# Substitutions in a minibinder against a phage Orf172 domain protein

The surface this binder covers is mostly helical, a patch of aromatic, aliphatic and polar side chains with an aspartate on an adjoining loop. It belongs to a Kyanoviridae protein annotated as containing a bacteriophage T5 Orf172 DNA-binding domain.

Target sequence, possibly one domain of that protein: MNGQKLPKPFLHESVDPKPFNGFDRDDKRPGYAYVYVFAECSRHGIPMGNVKIGYTTSITKRYKELQHSNGNRLKLMGYWRGEDIRMKHFETSAHYVAMDNHRHGEWFHFKNTREIEQLVKTISELSNETPRP

Starting minibinder, 93 residues: MNADDVLKELKKLMKKHMTSLSDKEIDAIVKQVKKELEKAQRKNPGMNIMDIANKVKLLLLKVIYAFDPTLIQEAVEAAKELREEFRRRVRAQ

A model of the two together, with the target as the first chain:
């Protein structure tokens, strides 16, 4: 496999009721996929604890699907992009990082925003290559 | 209980769960995990045995993902058992 770098996660908060709008259409590229972390938030944009960790070929489409069926605002806490087969295995690693917080399906529960941020940081560390000279 | 105890158990669990790896490959992976663990211990000299076990399991996944991502599910099984083993040892003290 080519050793492509995963994109860095980003975090944002929204106090505006308008949702995260996702990325433009050039995010859909053959052979690429994402692992993502979405948090359910209060109407004020504060994560309430529930987090979905998943895999998709389009974060924008997945966000719309998840938001449609969820009365709480969703906030993208982190994401990683890479070759689709590698990203499926990366999703497995991300689920393992969160396993003690598992609720059911691909949903996990964390006590506060800081724990969710630590989750994202820990998952990001799994993508880093062993240091080189 | 110390870092060498955790790494010895890791090697045992890799042999049990990651049967497609040769002994040489397992030894090389454990050596890399040990190297990274020593860096982490220098940054946090106060790591207790559960801190060490938790770090080793994450380092295993990181090293395996770089080596061969198709082995991640097997590495997860080894990591689960490693954590449970050291939970048991700590409780028994």
């Amino acid at each position: 496999m080519n050793g492509q770098k995963l994109p860095k996660p980003f975090l944002h908060e929204s106090v505006d009721p308008k949702p995260f709008n996702g990325f433009d259409r050039d995010d859909k590229r053959p052979g690429y996929a994402y692992v993502y972390v979405f948090a359910e938030c209060s109407r004020h944009g504060i994560p309430m604890g529930n987090v979905k960790i998943g895999y998709t070929t389009s974060i924008t489409k997945r966000y719309k699907e998840l938001q449609h069926s969820n009365g709480n605002r969703l906030k993208l806490m982190g994401y990683w992009r890479g070759e689709d087969i590698r990203m499926k295995h990366f999703e497995t690693s991300a689920h393992y990082v969160a396993m003690d917080n598992h609720r059911h399906g691909e949903w996990f529960h964390f006590k506060n925003t800081r724990e969710i941020e630590q989750l994202v940081k820990t998952i990001s560390e799994l993508s880093n290559e062993t240091p080189r000279p | 209980m110390n870092a060498d105890d955790v790494l010895k158990e890791l090697k045992k669990l890799m042999k049990k769960h990651m049967t497609s790896l040769s002994d040489k490959e397992i030894d090389a992976i454990v050596k890399q995990v040990k190297k990274e663990l020593e860096k982490a211990q220098r940054k946090n000299p106060g790591m207790n045995i559960m801190d060490i076990a938790n770090k080793v399991k994450l380092l295993l996944l990181k090293v395996i993902y770089a080596f061969d991502p198709t082995l991640i599910q097997e590495a997860v099984e080894a990591a689960k058992e490693l954590r449970e083993e050291f939970r048991r040892r700590v409780r028994a003290q």

All structures and binding outcomes here are computed predictions, not measurements. Each design changes the parent sequence, the best binder so far, and is compared with it.

## Design 1: K62D

K62, in the binder's helix 3, packs against target L126 and N128. In terms of predicted binding, would I regret ordering K62D?

Result: Probably; predicted binding is far worse.

No reliable complex emerges. Aspartate shortens the side chain and brings negative charge near target E125 and E129, and either change could be costly.

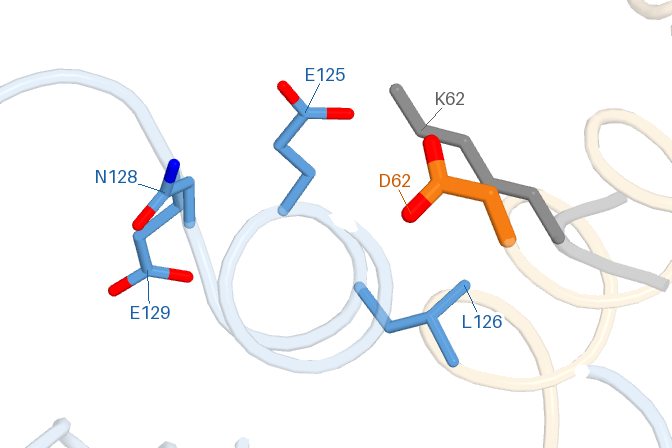
K62D near target E125, L126, N128 and E129, with the old side chain gray, the new one orange and target residues blue. Throughout, dashed lines are the polar contacts of just the one model drawn; a bond that most other predictions lack is treated as absent in the text.

## Design 2: R83L

R83, in binder helix 4, forms a salt bridge with target D100. Does R83L hurt or help modelled binding?

Result: It hurts badly.

The binder can no longer be placed with confidence. Leucine cannot pair with a carboxylate, which suggests that the salt bridge is an anchor.

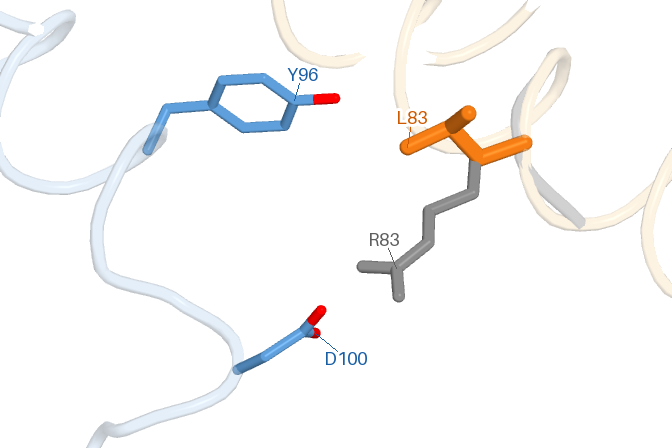
R83L laid onto the parent's pose, beside target Y96 and D100.

## Design 3: L58I

Binder L58, in helix 3, rests on target T122. Does the L58I variant gain or lose predicted affinity?

Result: It loses affinity.

Isoleucine still touches T122, and binder K55 gains a salt bridge with target E125. Binder Q32 loses its contact with target T130. These changes do not clearly explain the loss, though branching next to the backbone may fit less well.

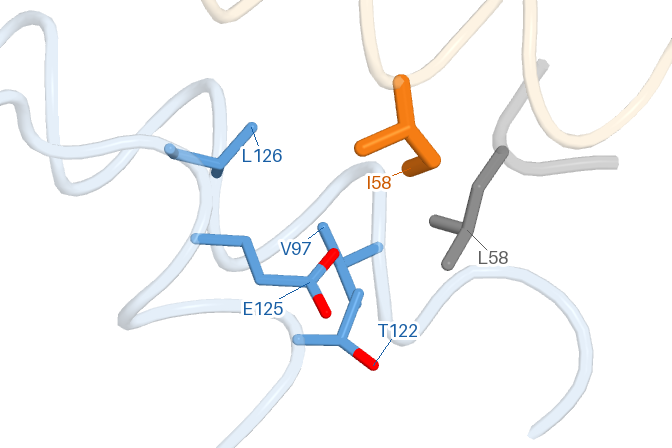
L58I among target V97, T122, E125 and L126.

## Design 4: E36R and R83E

Binder E36, in helix 2, grazes target T130 and P131, while R83 pairs with target D100. Are E36R and R83E together expected to increase affinity?

Result: No; a decrease is expected.

The binder shifts position. R36 finds no lasting partner, and E83 puts a negative charge close to D100. Repulsion is a plausible cause, consistent with R83L, but the two substitutions cannot be separated.

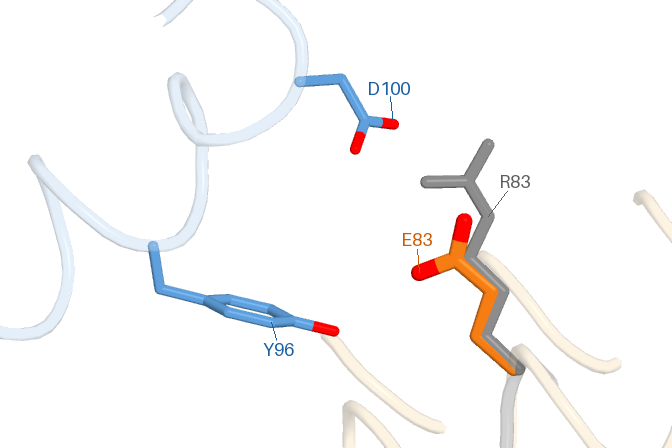
R83E beside target Y96 and D100, with the parent laid onto the new pose.

## Design 5: P69Y

P69, at the start of binder helix 4, packs on target R86 and H89 and makes a backbone hydrogen bond to H89. Going by the prediction, would P69Y be an order to regret?

Result: Probably; modelled binding gets worse.

Tyrosine keeps those contacts and also reaches target P7 and I85. Proline's rigid ring may matter more for shaping the start of the helix than the extra contacts do.

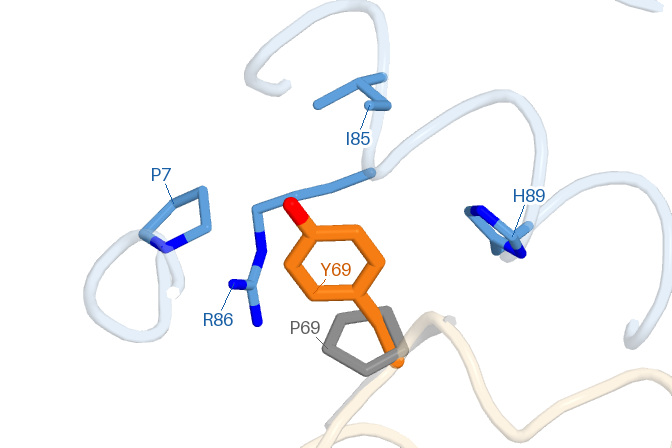
P69Y near target P7, I85, R86 and H89, with the parent laid onto the new pose.

## Design 6: L58F

L58F puts an aromatic ring where the binder's leucine meets target T122. Does it help or hurt predicted binding?

Result: It hurts.

Phenylalanine spreads across target V97, T122, E125 and L126, and binder Y65 picks up target P9 and H89. Touching more is not the same as fitting better, and the ring may be too bulky here.

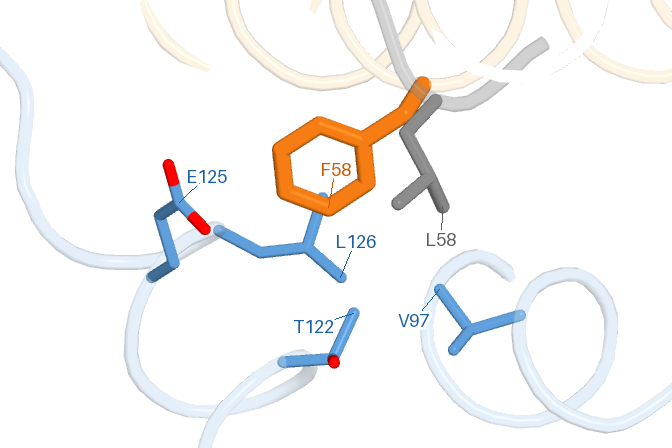
L58F among target V97, T122, E125 and L126.

## Design 7: L58N

L58N offers target T122 a polar amide in place of the binder's leucine. Is computed affinity gained or lost?

Result: It is lost, by a large margin.

The prediction gives no trustworthy arrangement of the chains. Asparagine resembles leucine in outline, so the position probably needs a nonpolar surface as well as a suitable shape.

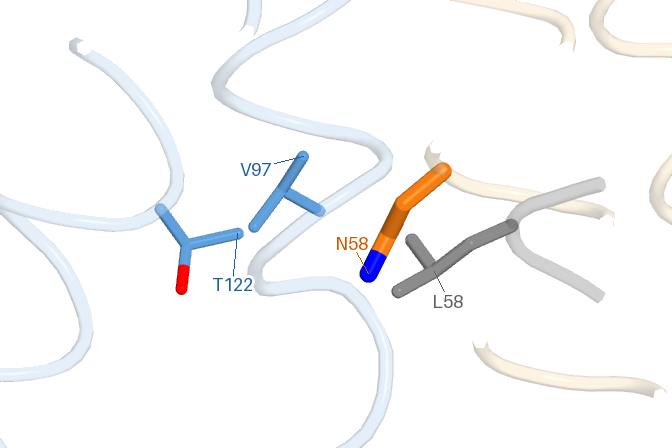
L58N beside target V97 and T122.

## Design 8: L61F and I72F

Binder L61, in helix 3, lies against target Y96, and I72, in helix 4, against target H89 and T92. Should we expect L61F with I72F to raise affinity?

Result: No; a large decrease is expected.

No convincing binding mode remains. Two rings may overfill the middle of the interface, although neither can be blamed individually.

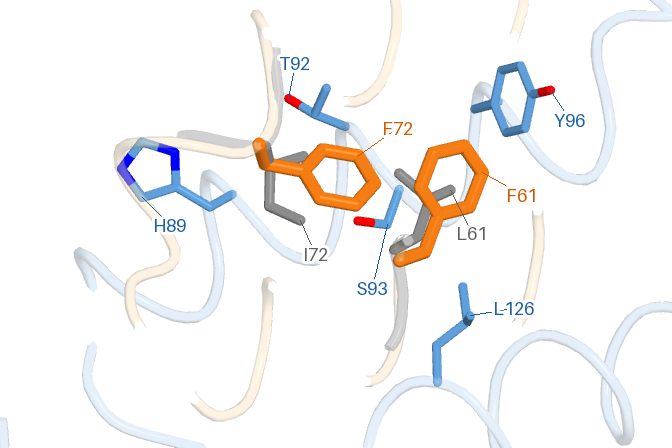
L61F and I72F laid onto the parent's pose, near target H89, T92, S93, Y96 and L126.

## Design 9: K62A

K62A trims the binder lysine that contacts target L126 and N128 to a methyl group. Do the predictions suggest I would regret ordering it?

Result: Probably; predicted binding weakens.

Alanine keeps L126 but no longer reaches N128. The loss is milder than with aspartate, suggesting that lysine's length or charge helps and that an acid carries a further penalty.

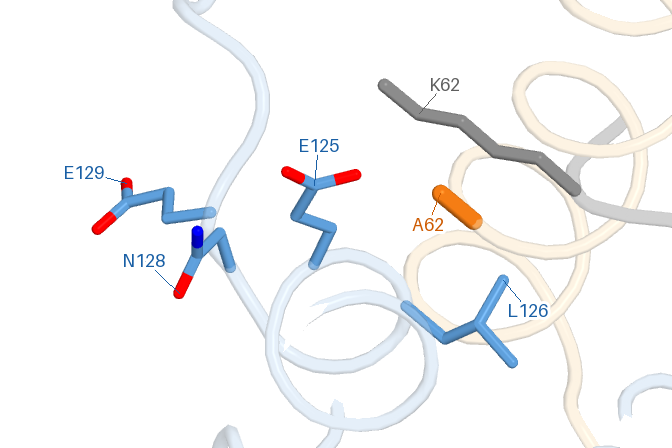
K62A near target E125, L126, N128 and E129.

## Design 10: K80N

K80, in binder helix 4, packs on target Y96 and M99. Does K80N hurt or help binding in the model?

Result: It hurts.

Asparagine only brushes those residues. Lysine's long hydrocarbon stem probably supplies packing that a short amide cannot.

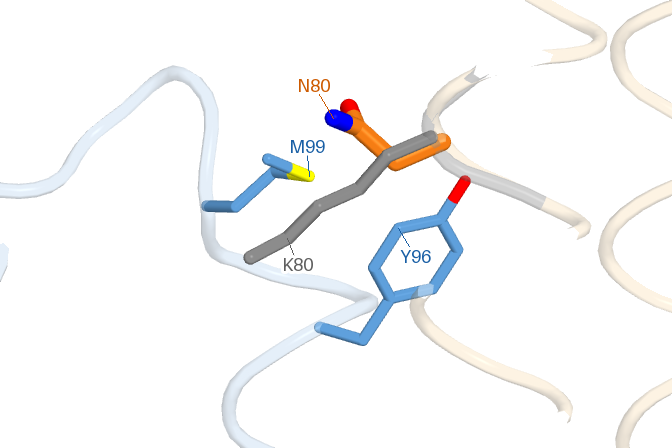
K80N beside target Y96 and M99, with the parent laid onto the new pose.

## Design 11: L58V

L58V shortens the binder side chain facing target T122 by one carbon. Does predicted affinity rise or fall?

Result: It falls steeply.

Valine still meets T122, but the binder shifts, and new contacts from its K55 to target E125 and its Y65 to target H89 do not compensate. With isoleucine, phenylalanine and asparagine also behind, the site seems to want leucine's particular reach, shape and hydrophobicity.

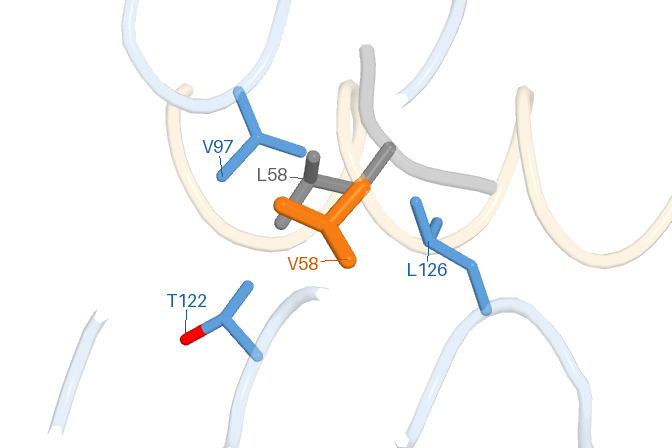
L58V near target V97, T122 and L126.

## Design 12: Y65F

Y65, in binder helix 3, packs on target R86 and F90 and hydrogen-bonds to the backbone of R86. Is Y65F expected to increase affinity?

Result: Yes, an increase is expected, and this becomes the parent sequence.

The ring stays against R86 and F90, and a backbone hydrogen bond with R86 is still modelled. The hydroxyl is evidently dispensable, perhaps because a purely nonpolar ring is easier to bury beside F90.

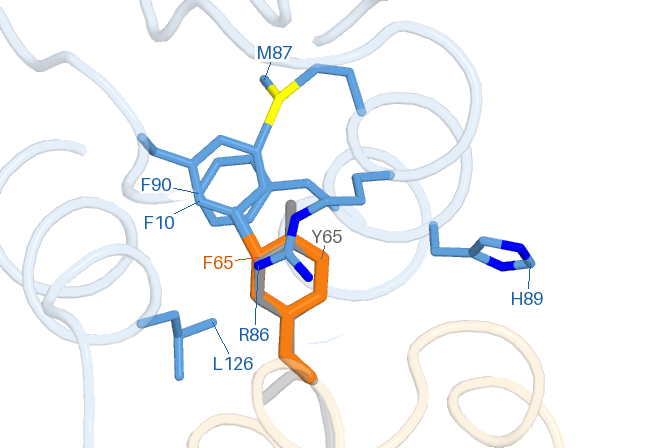
Y65F among target F10, R86, M87, H89, F90 and L126.

## Design 13: D51Q

D51, in binder helix 3, has no consistent contact with the target. As far as predicted binding goes, would I regret ordering D51Q?

Result: Not really; it is about unchanged, and the parent sequence stays.

Glutamine finds no partner either, so the charge here seems to matter little.

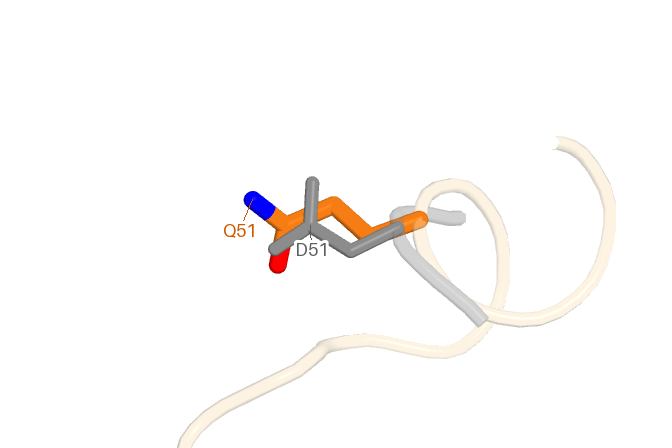
D51Q, with no target residue close enough to draw.

## Design 14: F67S

F67, in binder helix 3, makes a backbone hydrogen bond with target R132. Does F67S help or hurt computed binding?

Result: It hurts.

Serine has no persistent target contact. Since the lost bond involves backbone, the effect may be indirect, with the ring helping to hold the end of the helix in place.

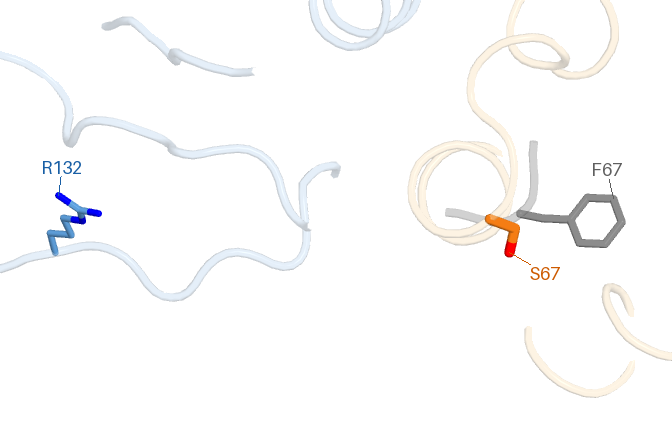
F67S beside target R132.

## Design 15: K62D and A66E

In binder helix 3, K62 packed on target L126 and N128 in the starting complex, and A66 lightly touches target T130 and R132. Do K62D and A66E together gain or lose predicted affinity?

Result: They lose a great deal.

The complex cannot be modelled confidently. K62D alone did the same to the starting binder, so it may be sufficient, and the effect of A66E remains unknown.

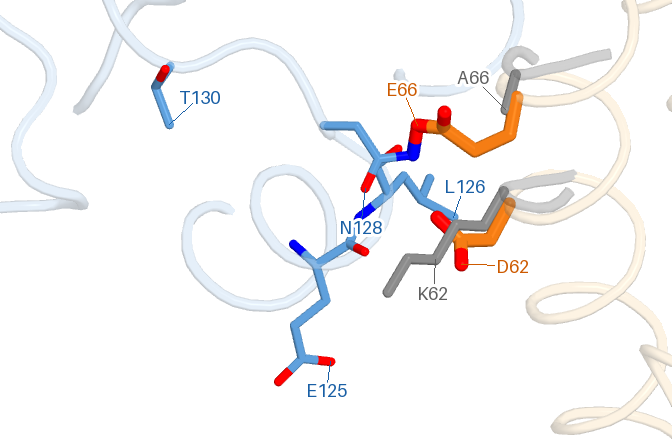
K62D and A66E near target E125, L126, N128 and T130.

## Design 16: I29V

I29, in binder helix 2, makes no regular contact with the target. Is I29V expected to raise affinity?

Result: No; essentially no change is expected, and it is not carried forward.

Valine also stays clear of the target. The contact between binder Q32 and target T130 disappears, as it does in several weaker designs. Its loss at no apparent cost here suggests that it does not explain those results.

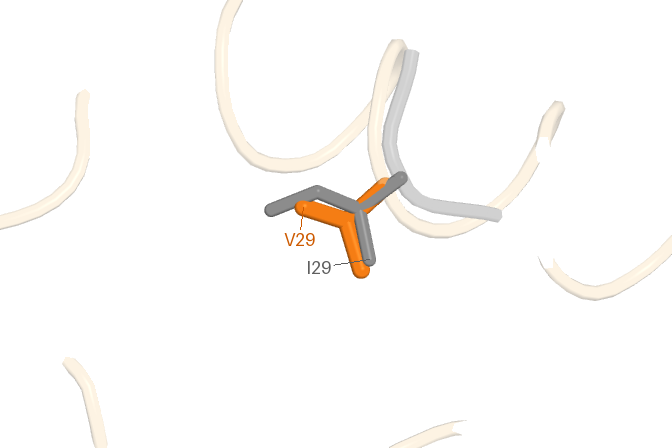
I29V, with no target residue near enough to show.

## Design 17: L61Q

L61Q places an amide where the binder's leucine packs on target Y96. Would the modelled binding make me regret this order?

Result: Probably; it is far worse.

Glutamine still touches Y96 and adds a hydrogen bond to target S93, while binder K80 gains a backbone hydrogen bond with Y96. These apparently cannot repay the cost of burying a polar group in place of leucine.

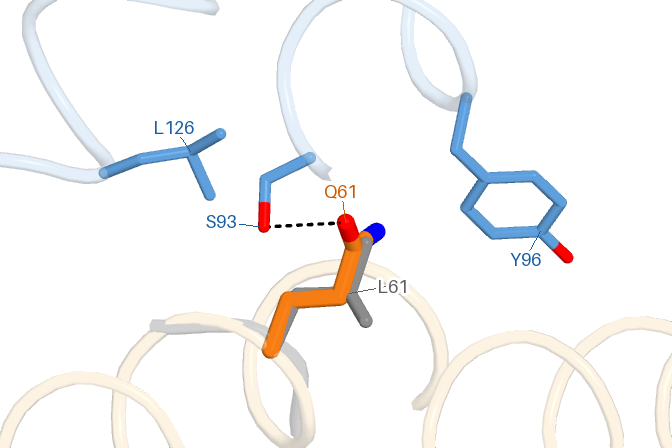
L61Q among target S93, Y96 and L126.

## Design 18: Q73E

Q73, in binder helix 4, makes only glancing contact with target T92. Does Q73E hurt or help predicted binding?

Result: It helps, and it joins Y65F in the parent sequence.

Glutamate packs on T92 and hydrogen-bonds to both T92 and target H89. A carboxylate is a strong acceptor for hydroxyl and imidazole donors, which probably explains the gain. The Q32 contact with target T130 is again lost.

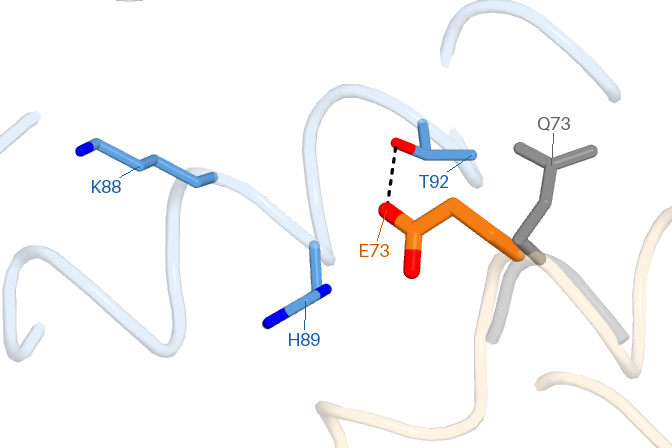
Q73E near target K88, H89 and T92.

## Design 19: N2S and K57E

Binder N2 lies in a loop with no stable target contact, and K57, in helix 3, packs on target Y96. With N2S and K57E, is predicted affinity gained or lost?

Result: It is gained, and both substitutions are kept.

S2 remains without a partner, while E57 keeps the packing on Y96 and adds a hydrogen bond to it. Binder A79 gains a backbone hydrogen bond with Y96, and binder R87 a salt bridge with target D100, though binder P69 stops packing on target R86. The contacts point toward K57E, but neither substitution is tested alone.

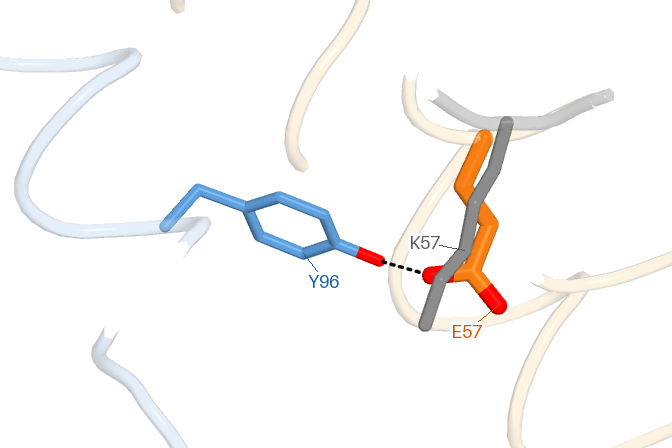
K57E beside target Y96.

## The resulting binder

The best design overall carries N2S, K57E, Y65F and Q73E. It is predicted to bind far better than the starting sequence, with a confidently modelled interface.

Final sequence: MSADDVLKELKKLMKKHMTSLSDKEIDAIVKQVKKELEKAQRKNPGMNIMDIANKVELLLLKVIFAFDPTLIEEAVEAAKELREEFRRRVRAQ

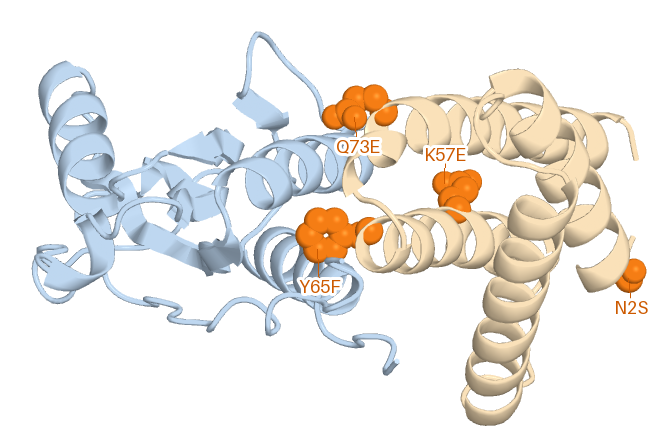
The whole final complex, with the target pale blue, the binder pale orange and side chains that differ from the start as orange spheres.

## What this target wants

The predictions favor a closely fitted nonpolar center on binder helices 3 and 4. That means leucine at 58 against target T122 and L126, leucine at 61 against target S93 and Y96, and phenylalanine at 65 against target R86 and F90. Binder P69 and I72 cover target H89, and V76 and A79 lie on target Y96, the residue that the most binder positions touch.

Around this center, they favor long side chains with suitable partners. Lysine at 62 packs on target L126, and lysine at 80 on target Y96 and M99. Arginine at 83, joined by binder R87, pairs with target D100. Glutamate at 73 bonds to target H89 and T92, and glutamate at 57 to target Y96, though the benefit of E57 is less certain. Binder F67 is worth keeping, while positions 29 and 51 tolerate the modest changes tried.

The predictions argue against polar residues at 58 or 61, short side chains at 62 or 80, an acid at 62, and losing the positive charge at 83. They also disfavor aromatic rings at 58, at 69, or at 61 and 72 together, even where the larger residue touches more of the target.